Interviewer: What is the target?

Designer: A C40 family peptidase from Bacteroidota, possibly just one domain of it. The binder is a nanobody.

Interviewer: Here are the starting sequences, each numbered sequentially rather than by an antibody scheme.

Target: MLNHRLLTFLESWYGTRYRYGGIDSTGIDCSAFVQSFLVTLYGVMLPRTSQEQFTQCRKIKKSALQEGDLVFFRTQRKKAVSHVGVYLRNNKFAHASTSSGVMISDLDESYYSARFAGAGRYRMENESSR

Nanobody: QVKLEESGGGLVQAGGSLRLSCAASGRTSSINMMGWFRQTPGKERELVAAIWWSGGIAHYADSVKGRFTISRDNAKSTVYLQMNSLKPEDTAVYYCAATLYGYSGLYWGPGTQVTVSS

Modelled complex:
Amino acid sequence: MLNHRLLTFLESWYGTRYRYGGIDSTGIDCSAFVQSFLVTLYGVMLPRTSQEQFTQCRKIKKSALQEGDLVFFRTQRKKAVSHVGVYLRNNKFAHASTSSGVMISDLDESYYSARFAGAGRYRMENESSR
Amino acid sequence: QVKLEESGGGLVQAGGSLRLSCAASGRTSSINMMGWFRQTPGKERELVAAIWWSGGIAHYADSVKGRFTISRDNAKSTVYLQMNSLKPEDTAVYYCAATLYGYSGLYWGPGTQVTVSS
Repeated sequence: MLNHRLLTFLESWYGTRYRYGGIDSTGIDCSAFVQSFLVTLYGVMLPRTSQEQFTQCRKIKKSALQEGDLVFFRTQRKKAVSHVGVYLRNNKFAHASTSSGVMISDLDESYYSARFAGAGRYRMENESSR
Repeated sequence: QVKLEESGGGLVQAGGSLRLSCAASGRTSSINMMGWFRQTPGKERELVAAIWWSGGIAHYADSVKGRFTISRDNAKSTVYLQMNSLKPEDTAVYYCAATLYGYSGLYWGPGTQVTVSS
């Protein structure tokens, strides 16, 4: 089960509707939700867009995903990354969905599995890197 | 790209207050989020507070909630940290940080020392 701080954060955002360029509870986009998630729970400030978040992260294998890692998708016809979420556990990730707002989805669902573009980490495993 | 310059640090008695400022120059129209971090010798730099440049929603570390307030003045491209009820454990170098739309990574200022004496 997820820890209490994480559950409280998710409960406060769950169902918040999607708005392109949105940054708050009246509407939030995918990369801003991830910015809010990481700054609130891990004290990490991320770049603004999903493509920037993908470009600058330390790339990791899907099999090495841990809580707080980022999962990236190509949800448009372009090859560029266009969607991002935060991995939780058991193939679940939290994200601001364009159709349903902030929700938890499964990496093994055919839609997300087919569109998976990569995984990345911003959380430092090494305490001396600051 | 931006340059960040902190000011307002210094020596203060426990229970006292200080106000830090961080002025941004350069491509300030692209600022997405600004924040304050602090670091004590031998420890990792930790987030103190962050603020969304648009809308002004703030985030705080648990250790400073209720005592510190982050704010910004978009016209002056400046972020502030009002630090009240200061404790000796707040002693640290305080760094301003920013993220920019269209640019990767964090931009950092050189830091300003805050020392709280008992």

Where is the site?

Designer: It spans the target's helical residues Q35, S36, V39, T40 and E52, with loops at I23 and D24 and from G43 to R48. All three CDRs and some framework residues meet it. Every structure and outcome here is a computed prediction, untested by experiment.

Interviewer: Take N to Q at position 32, G to Y at 35, W to T at 52 and S to V at 54.

Designer: That mutant is far inferior by the score, with no reliable placement on the target. Originally, binder N32 hydrogen-bonds to target Q35 and rests against R48, while binder W52 covers target I23, A32, Q35 and S36. Binder G35 and S54 only graze the target. Losing the broad tryptophan ring could be costly, but four simultaneous substitutions leave the cause open.

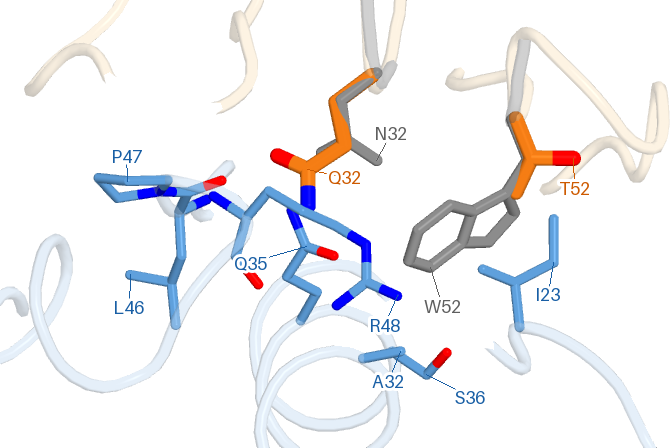
Binder N to Q at 32 and W to T at 52, overlaid on the earlier pose near target I23, Q35, S36 and R48, with old side chains gray, new ones orange and target residues blue. Throughout, dashed lines are the polar contacts of just the one model drawn; some don't hold up in repeat predictions, and the text doesn't count them.

Interviewer: What about N to R at position 32 alone, in CDR1?

Designer: By the score it is also far inferior. The asparagine's bond to target Q35 and its packing against R48 give way to an uncertain pose. Arginine may be too long here, and it would bring a positive charge beside the target's own R48.

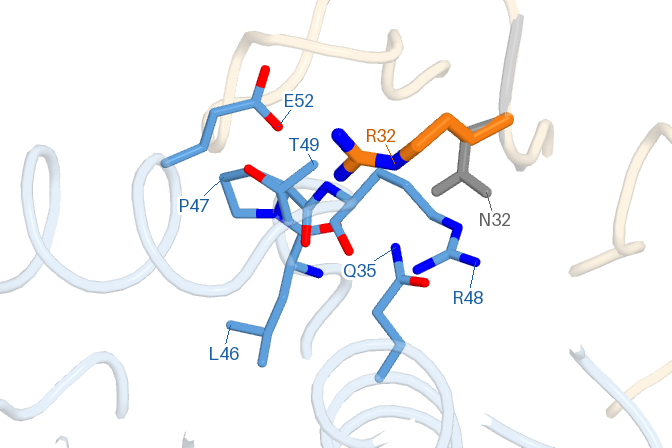
Binder N to R at 32, overlaid on the earlier pose near target Q35, R48 and E52.

Interviewer: And I to R at position 57, in CDR2?

Designer: This mutant is superior by the score and becomes the incumbent. Isoleucine lies against target D24. Arginine instead packs against target W13 and hydrogen-bonds to S36 and the backbone of I23. Its reach and hydrogen-bond donors probably explain the gain, since isoleucine's short hydrocarbon side chain offers neither.

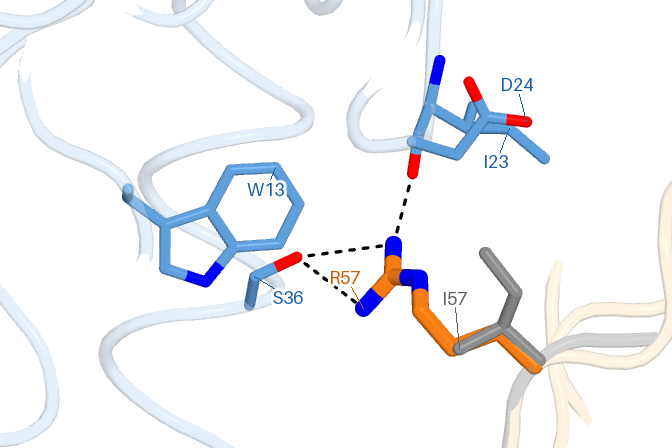
Binder I to R at 57, with target W13, I23, D24 and S36.

Interviewer: How does Y to H at position 103, in CDR3, fare?

Designer: It comes out level by the score, so the incumbent stays. The tyrosine makes a backbone hydrogen bond with target E52, whereas histidine keeps no consistent contact. That bond seems dispensable in this setting.

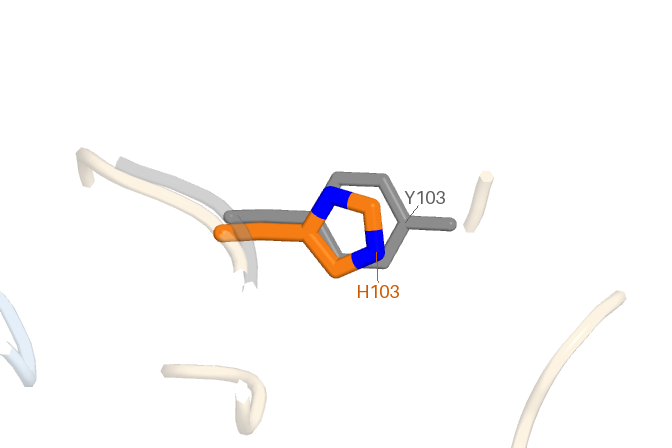
Binder Y to H at 103, with the old binder overlaid on the new pose and no target residue near enough to draw.

Interviewer: Suppose we change L to F at position 106, also in CDR3.

Designer: The result is inferior by the score. Both side chains press against target M45, so the contacts don't explain the drop. A rigid ring may fit the methionine less comfortably than leucine does.

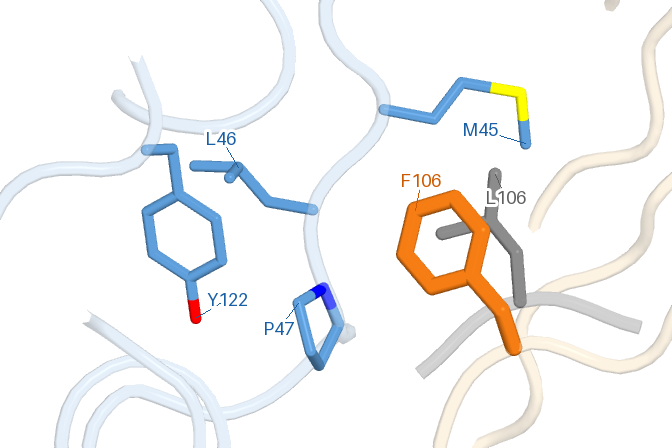
Binder L to F at 106, with target M45, L46, P47 and Y122.

Interviewer: What of W to N at position 52, R to Q at 57, Y to K at 101 and G to Y at 105?

Designer: Together they are far inferior by the score. The pose moves, and binder positions 52 and 57 trade their packing and the arginine's hydrogen bonds for glancing contacts. Binder K101 merely skims target E52, where tyrosine lay against R48, and binder N32 loses R48 too. Binder Y105 finds no stable partner. The losses are too widespread to blame on one substitution.

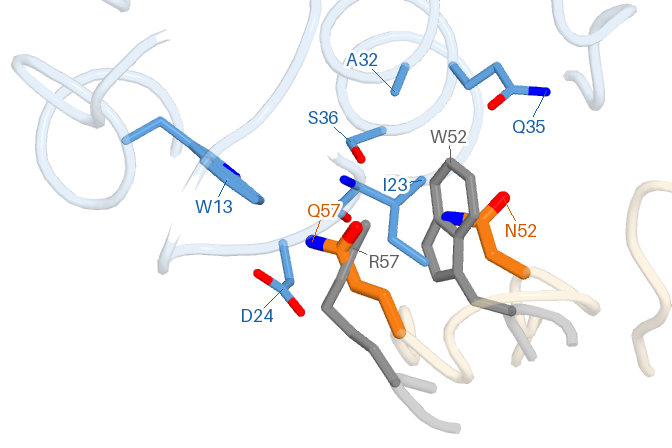
Binder W to N at 52 and R to Q at 57, with target W13, I23, Q35 and S36.

Interviewer: What does G to Q at position 105, in CDR3, do?

Designer: It gives a mutant superior by the score, our new incumbent. Glycine brushes target P47 and Q56, and glutamine only brushes Q56, so the contacts offer no explanation. Replacing flexible glycine might steady the loop.

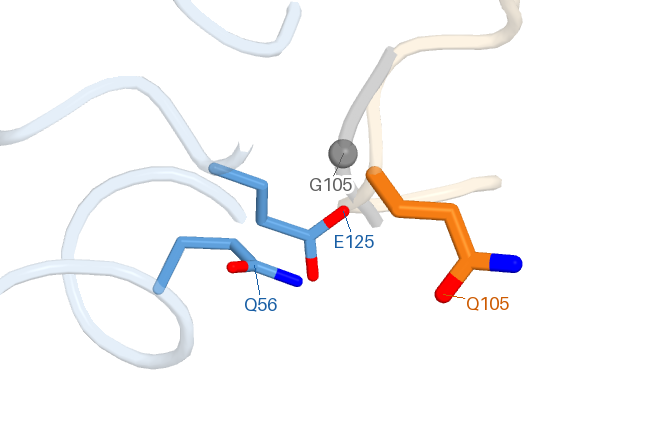
Binder G to Q at 105, with target Q56 and E125.

Interviewer: Consider S to A at position 54, T to I at 99, Y to Q at 101 and Y to D at 103.

Designer: The combination is superior by the score, and all four carry forward. The clearest change is at binder 99, where threonine's faint contacts become isoleucine packing against target M45, L46 and P47, a nonpolar stretch suited to it. Binder A54 still grazes target I23, Q101 keeps the contact with target R48, and D103 keeps the backbone bond with target E52. Binder A97 loses its packing against M45. Isoleucine is a plausible contributor, but this mutant cannot apportion credit.

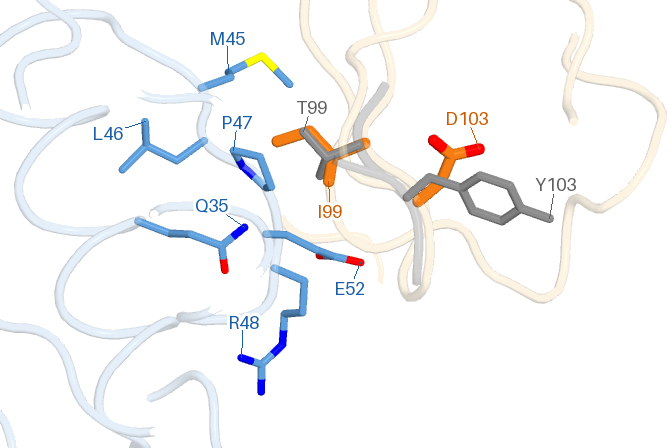
Binder T to I at 99 and Y to D at 103, with target M45, L46, P47 and E52.

Interviewer: How about L to Y at position 106?

Designer: By the score, it is far inferior. Tyrosine keeps the packing against target M45 and adds a hydrogen bond to its backbone, and binder W52 gains one to target Q35. However, binder N32 loses its bond to Q35, binder L47 comes off M45, and binder Q101 comes off target R48. As with phenylalanine, the ring may fit poorly, here apparently unsettling other contacts.

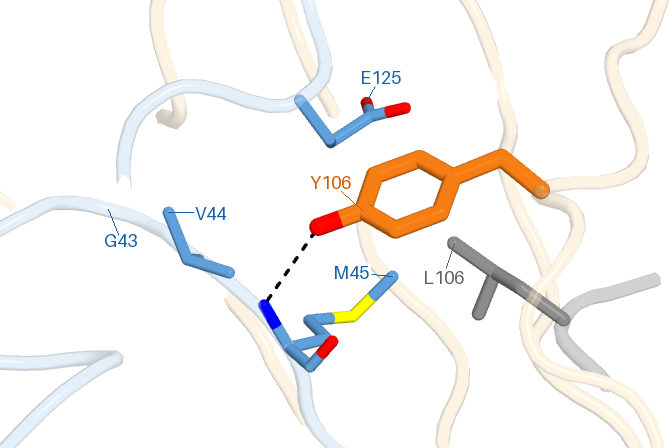
Binder L to Y at 106, with target G43, V44, M45 and E125.

Interviewer: And I to R at position 99, in CDR3?

Designer: The score is essentially unchanged, and isoleucine stays. Arginine's long stem preserves the packing against target M45, L46 and P47, and it adds hydrogen bonds to the backbone of M45 and L46. Binder M33 gains contact with target V39, but binder L47 and L106 both lose M45. The gains and losses may cancel.

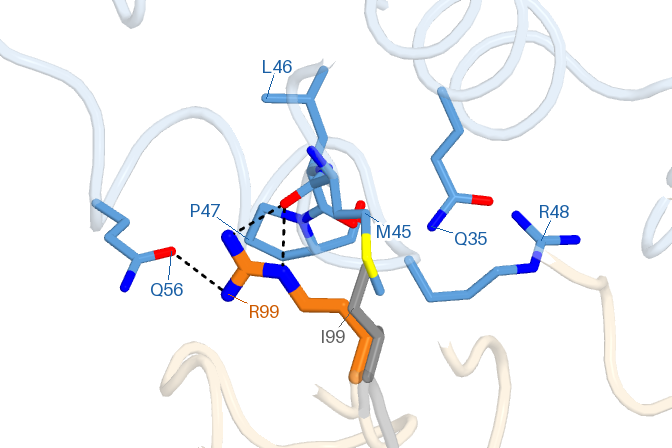
Binder I to R at 99, with target M45, L46 and P47.

Interviewer: Take G to L at position 35, R to Q at 57, G to A at 102 and D to E at 103.

Designer: This mutant is far inferior by the score, and its position on the target is uncertain. It removes the arginine that reaches target W13, I23 and S36, lengthens the residue whose backbone bonds with target E52, and enlarges two glycines lying near target M45 and E52. Lost bonds or crowding could each be responsible.

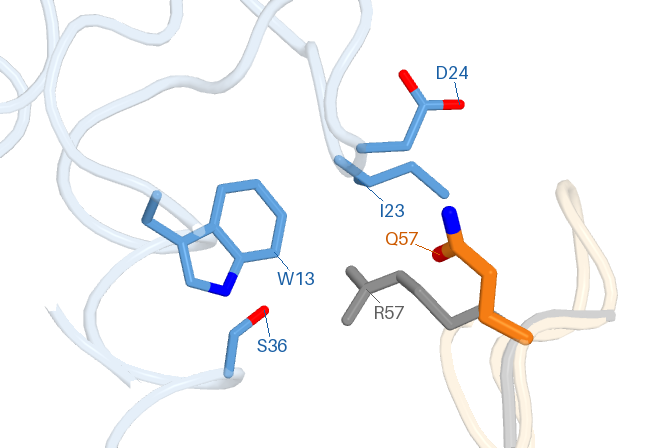
Binder R to Q at 57, overlaid on the earlier pose near target W13, I23, D24 and S36.

Interviewer: What happens with W to F at position 52, R to V at 57, Q to S at 101 and D to Y at 103?

Designer: They leave the design inferior by the score. Of the tryptophan's partners, target I23, Q35 and S36, phenylalanine retains only Q35. Valine just skims target D24, and serine just skims R48, though binder Y103 keeps the backbone bond with target E52. Elsewhere, binder A97 replaces L47 against target M45, and binder S104 loses its bond to target Q56. The smaller side chains seem collectively to cover too little.

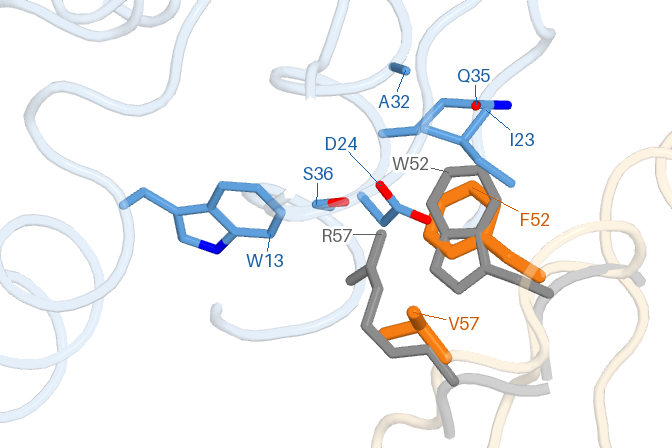
Binder W to F at 52 and R to V at 57, with target W13, I23, Q35 and S36.

Interviewer: And R to I at position 57 by itself?

Designer: Reverting is inferior by the score. The packing against target W13 and the bonds to I23 and S36 vanish, leaving a light touch on D24. This isolates arginine's predicted advantage again, in a different background.

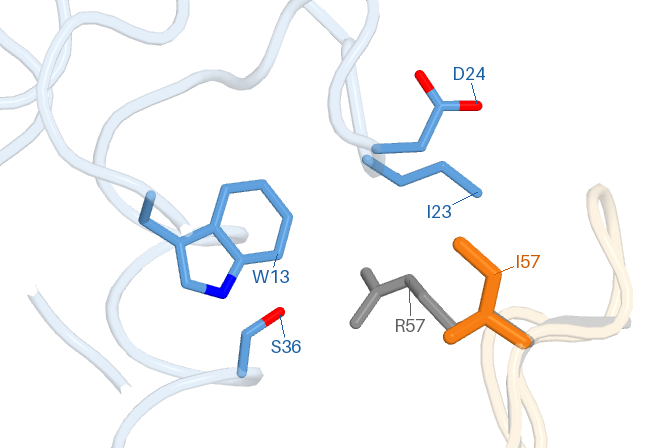
Binder R to I at 57, with target W13, I23, D24 and S36.

Interviewer: What about A to L at position 50, in CDR2?

Designer: That substitution is far inferior by the score. Alanine makes only slight contact with target V39, yet with leucine no dependable pose emerges. I infer there is little room here, so a light contact need not mean a cavity to fill.

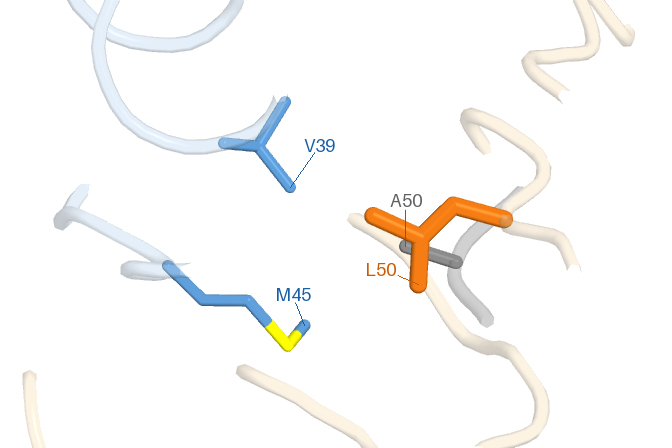
Binder A to L at 50, with target V39 and M45.

Interviewer: How does H to I at position 59, in CDR2, compare?

Designer: It roughly ties by the score, and histidine stays. Isoleucine keeps the packing against target V39 but cannot make the hydrogen bond to T40. Binder L47 shifts from target M45 to V39, while binder A97 picks up M45. Nonpolar contact appears sufficient here.

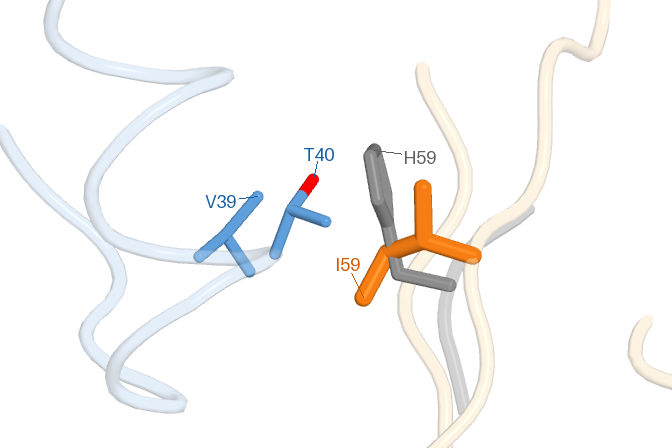
Binder H to I at 59, with target V39 and T40.

Interviewer: And S to A at position 104, in CDR3?

Designer: By the score they are about equal, so the incumbent keeps serine. Alanine still sits against target E52 and Q56 but lacks the hydroxyl that bonds to Q56, and binder A97 gains contact with target M45. That hydrogen bond seems to add little.

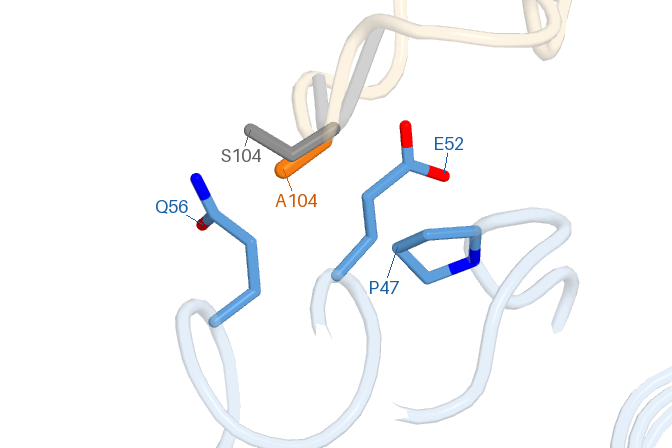
Binder S to A at 104, with target P47, E52 and Q56.

Interviewer: Consider N to I at position 32, I to F at 99, Q to R at 101 and D to N at 103.

Designer: The mutant is far inferior by the score and has no trustworthy pose. Isoleucine cannot reproduce binder N32's bond to target Q35, phenylalanine may crowd target M45 to P47, and arginine would put like charge beside target R48. The fate of binder 103's backbone bond is unknown, and no single cause can be assigned.

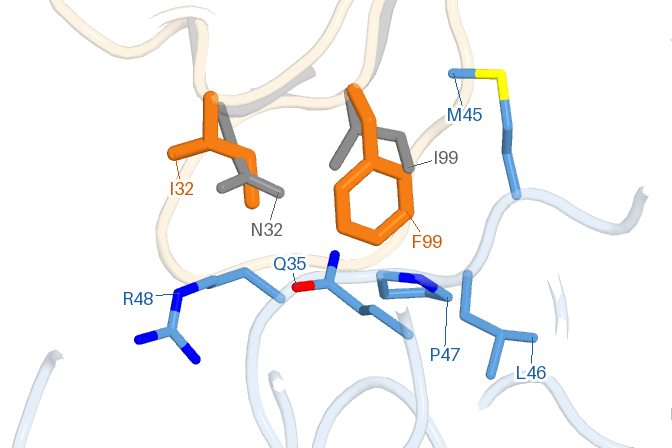
Binder I to F at 99 and N to I at 32, overlaid on the earlier pose near target Q35, M45, P47 and R48.

Interviewer: Which design is best overall?

Designer: The incumbent, which carries A54, R57, I99, Q101, D103 and Q105. It is far superior to the start by the score, and its interface is predicted with confidence.

Its sequence is: QVKLEESGGGLVQAGGSLRLSCAASGRTSSINMMGWFRQTPGKERELVAAIWWAGGRAHYADSVKGRFTISRDNAKSTVYLQMNSLKPEDTAVYYCAAILQGDSQLYWGPGTQVTVSS

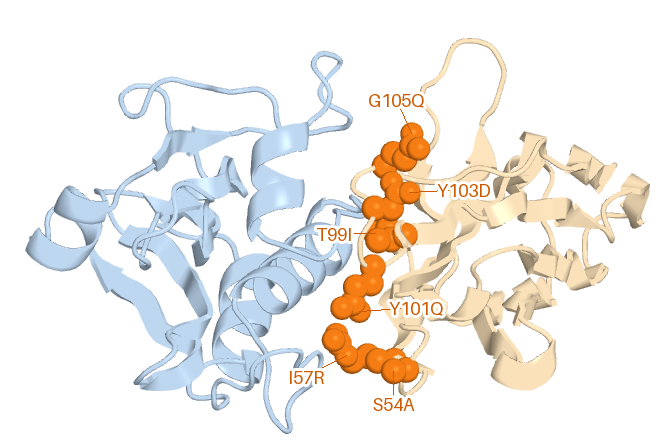
The whole final complex, with the target pale blue, the binder pale orange and side chains that differ from the start as orange spheres.

Interviewer: So what does this target want from a binder?

Designer: The predictions favor arginine at binder 57, reaching target W13, I23 and S36, and asparagine at 32, bonding to target Q35. They also favor keeping tryptophan at 52 across target I23, Q35 and S36, although it is only ever replaced alongside other substitutions.

Around target M45, they favor a nonpolar cluster of binder M33, F37, L47, I99 and L106, with arginine tolerated at 99. Glutamine is preferred to glycine at binder 105, for unclear reasons, while the hydrogen bonds from binder 59, 103 and 104 each look optional.

They argue against aromatic rings at binder 106, extra bulk at 50, arginine at 32 and shorter side chains at 57. An added hydrogen bond is no guarantee of better predicted binding when neighboring contacts are lost.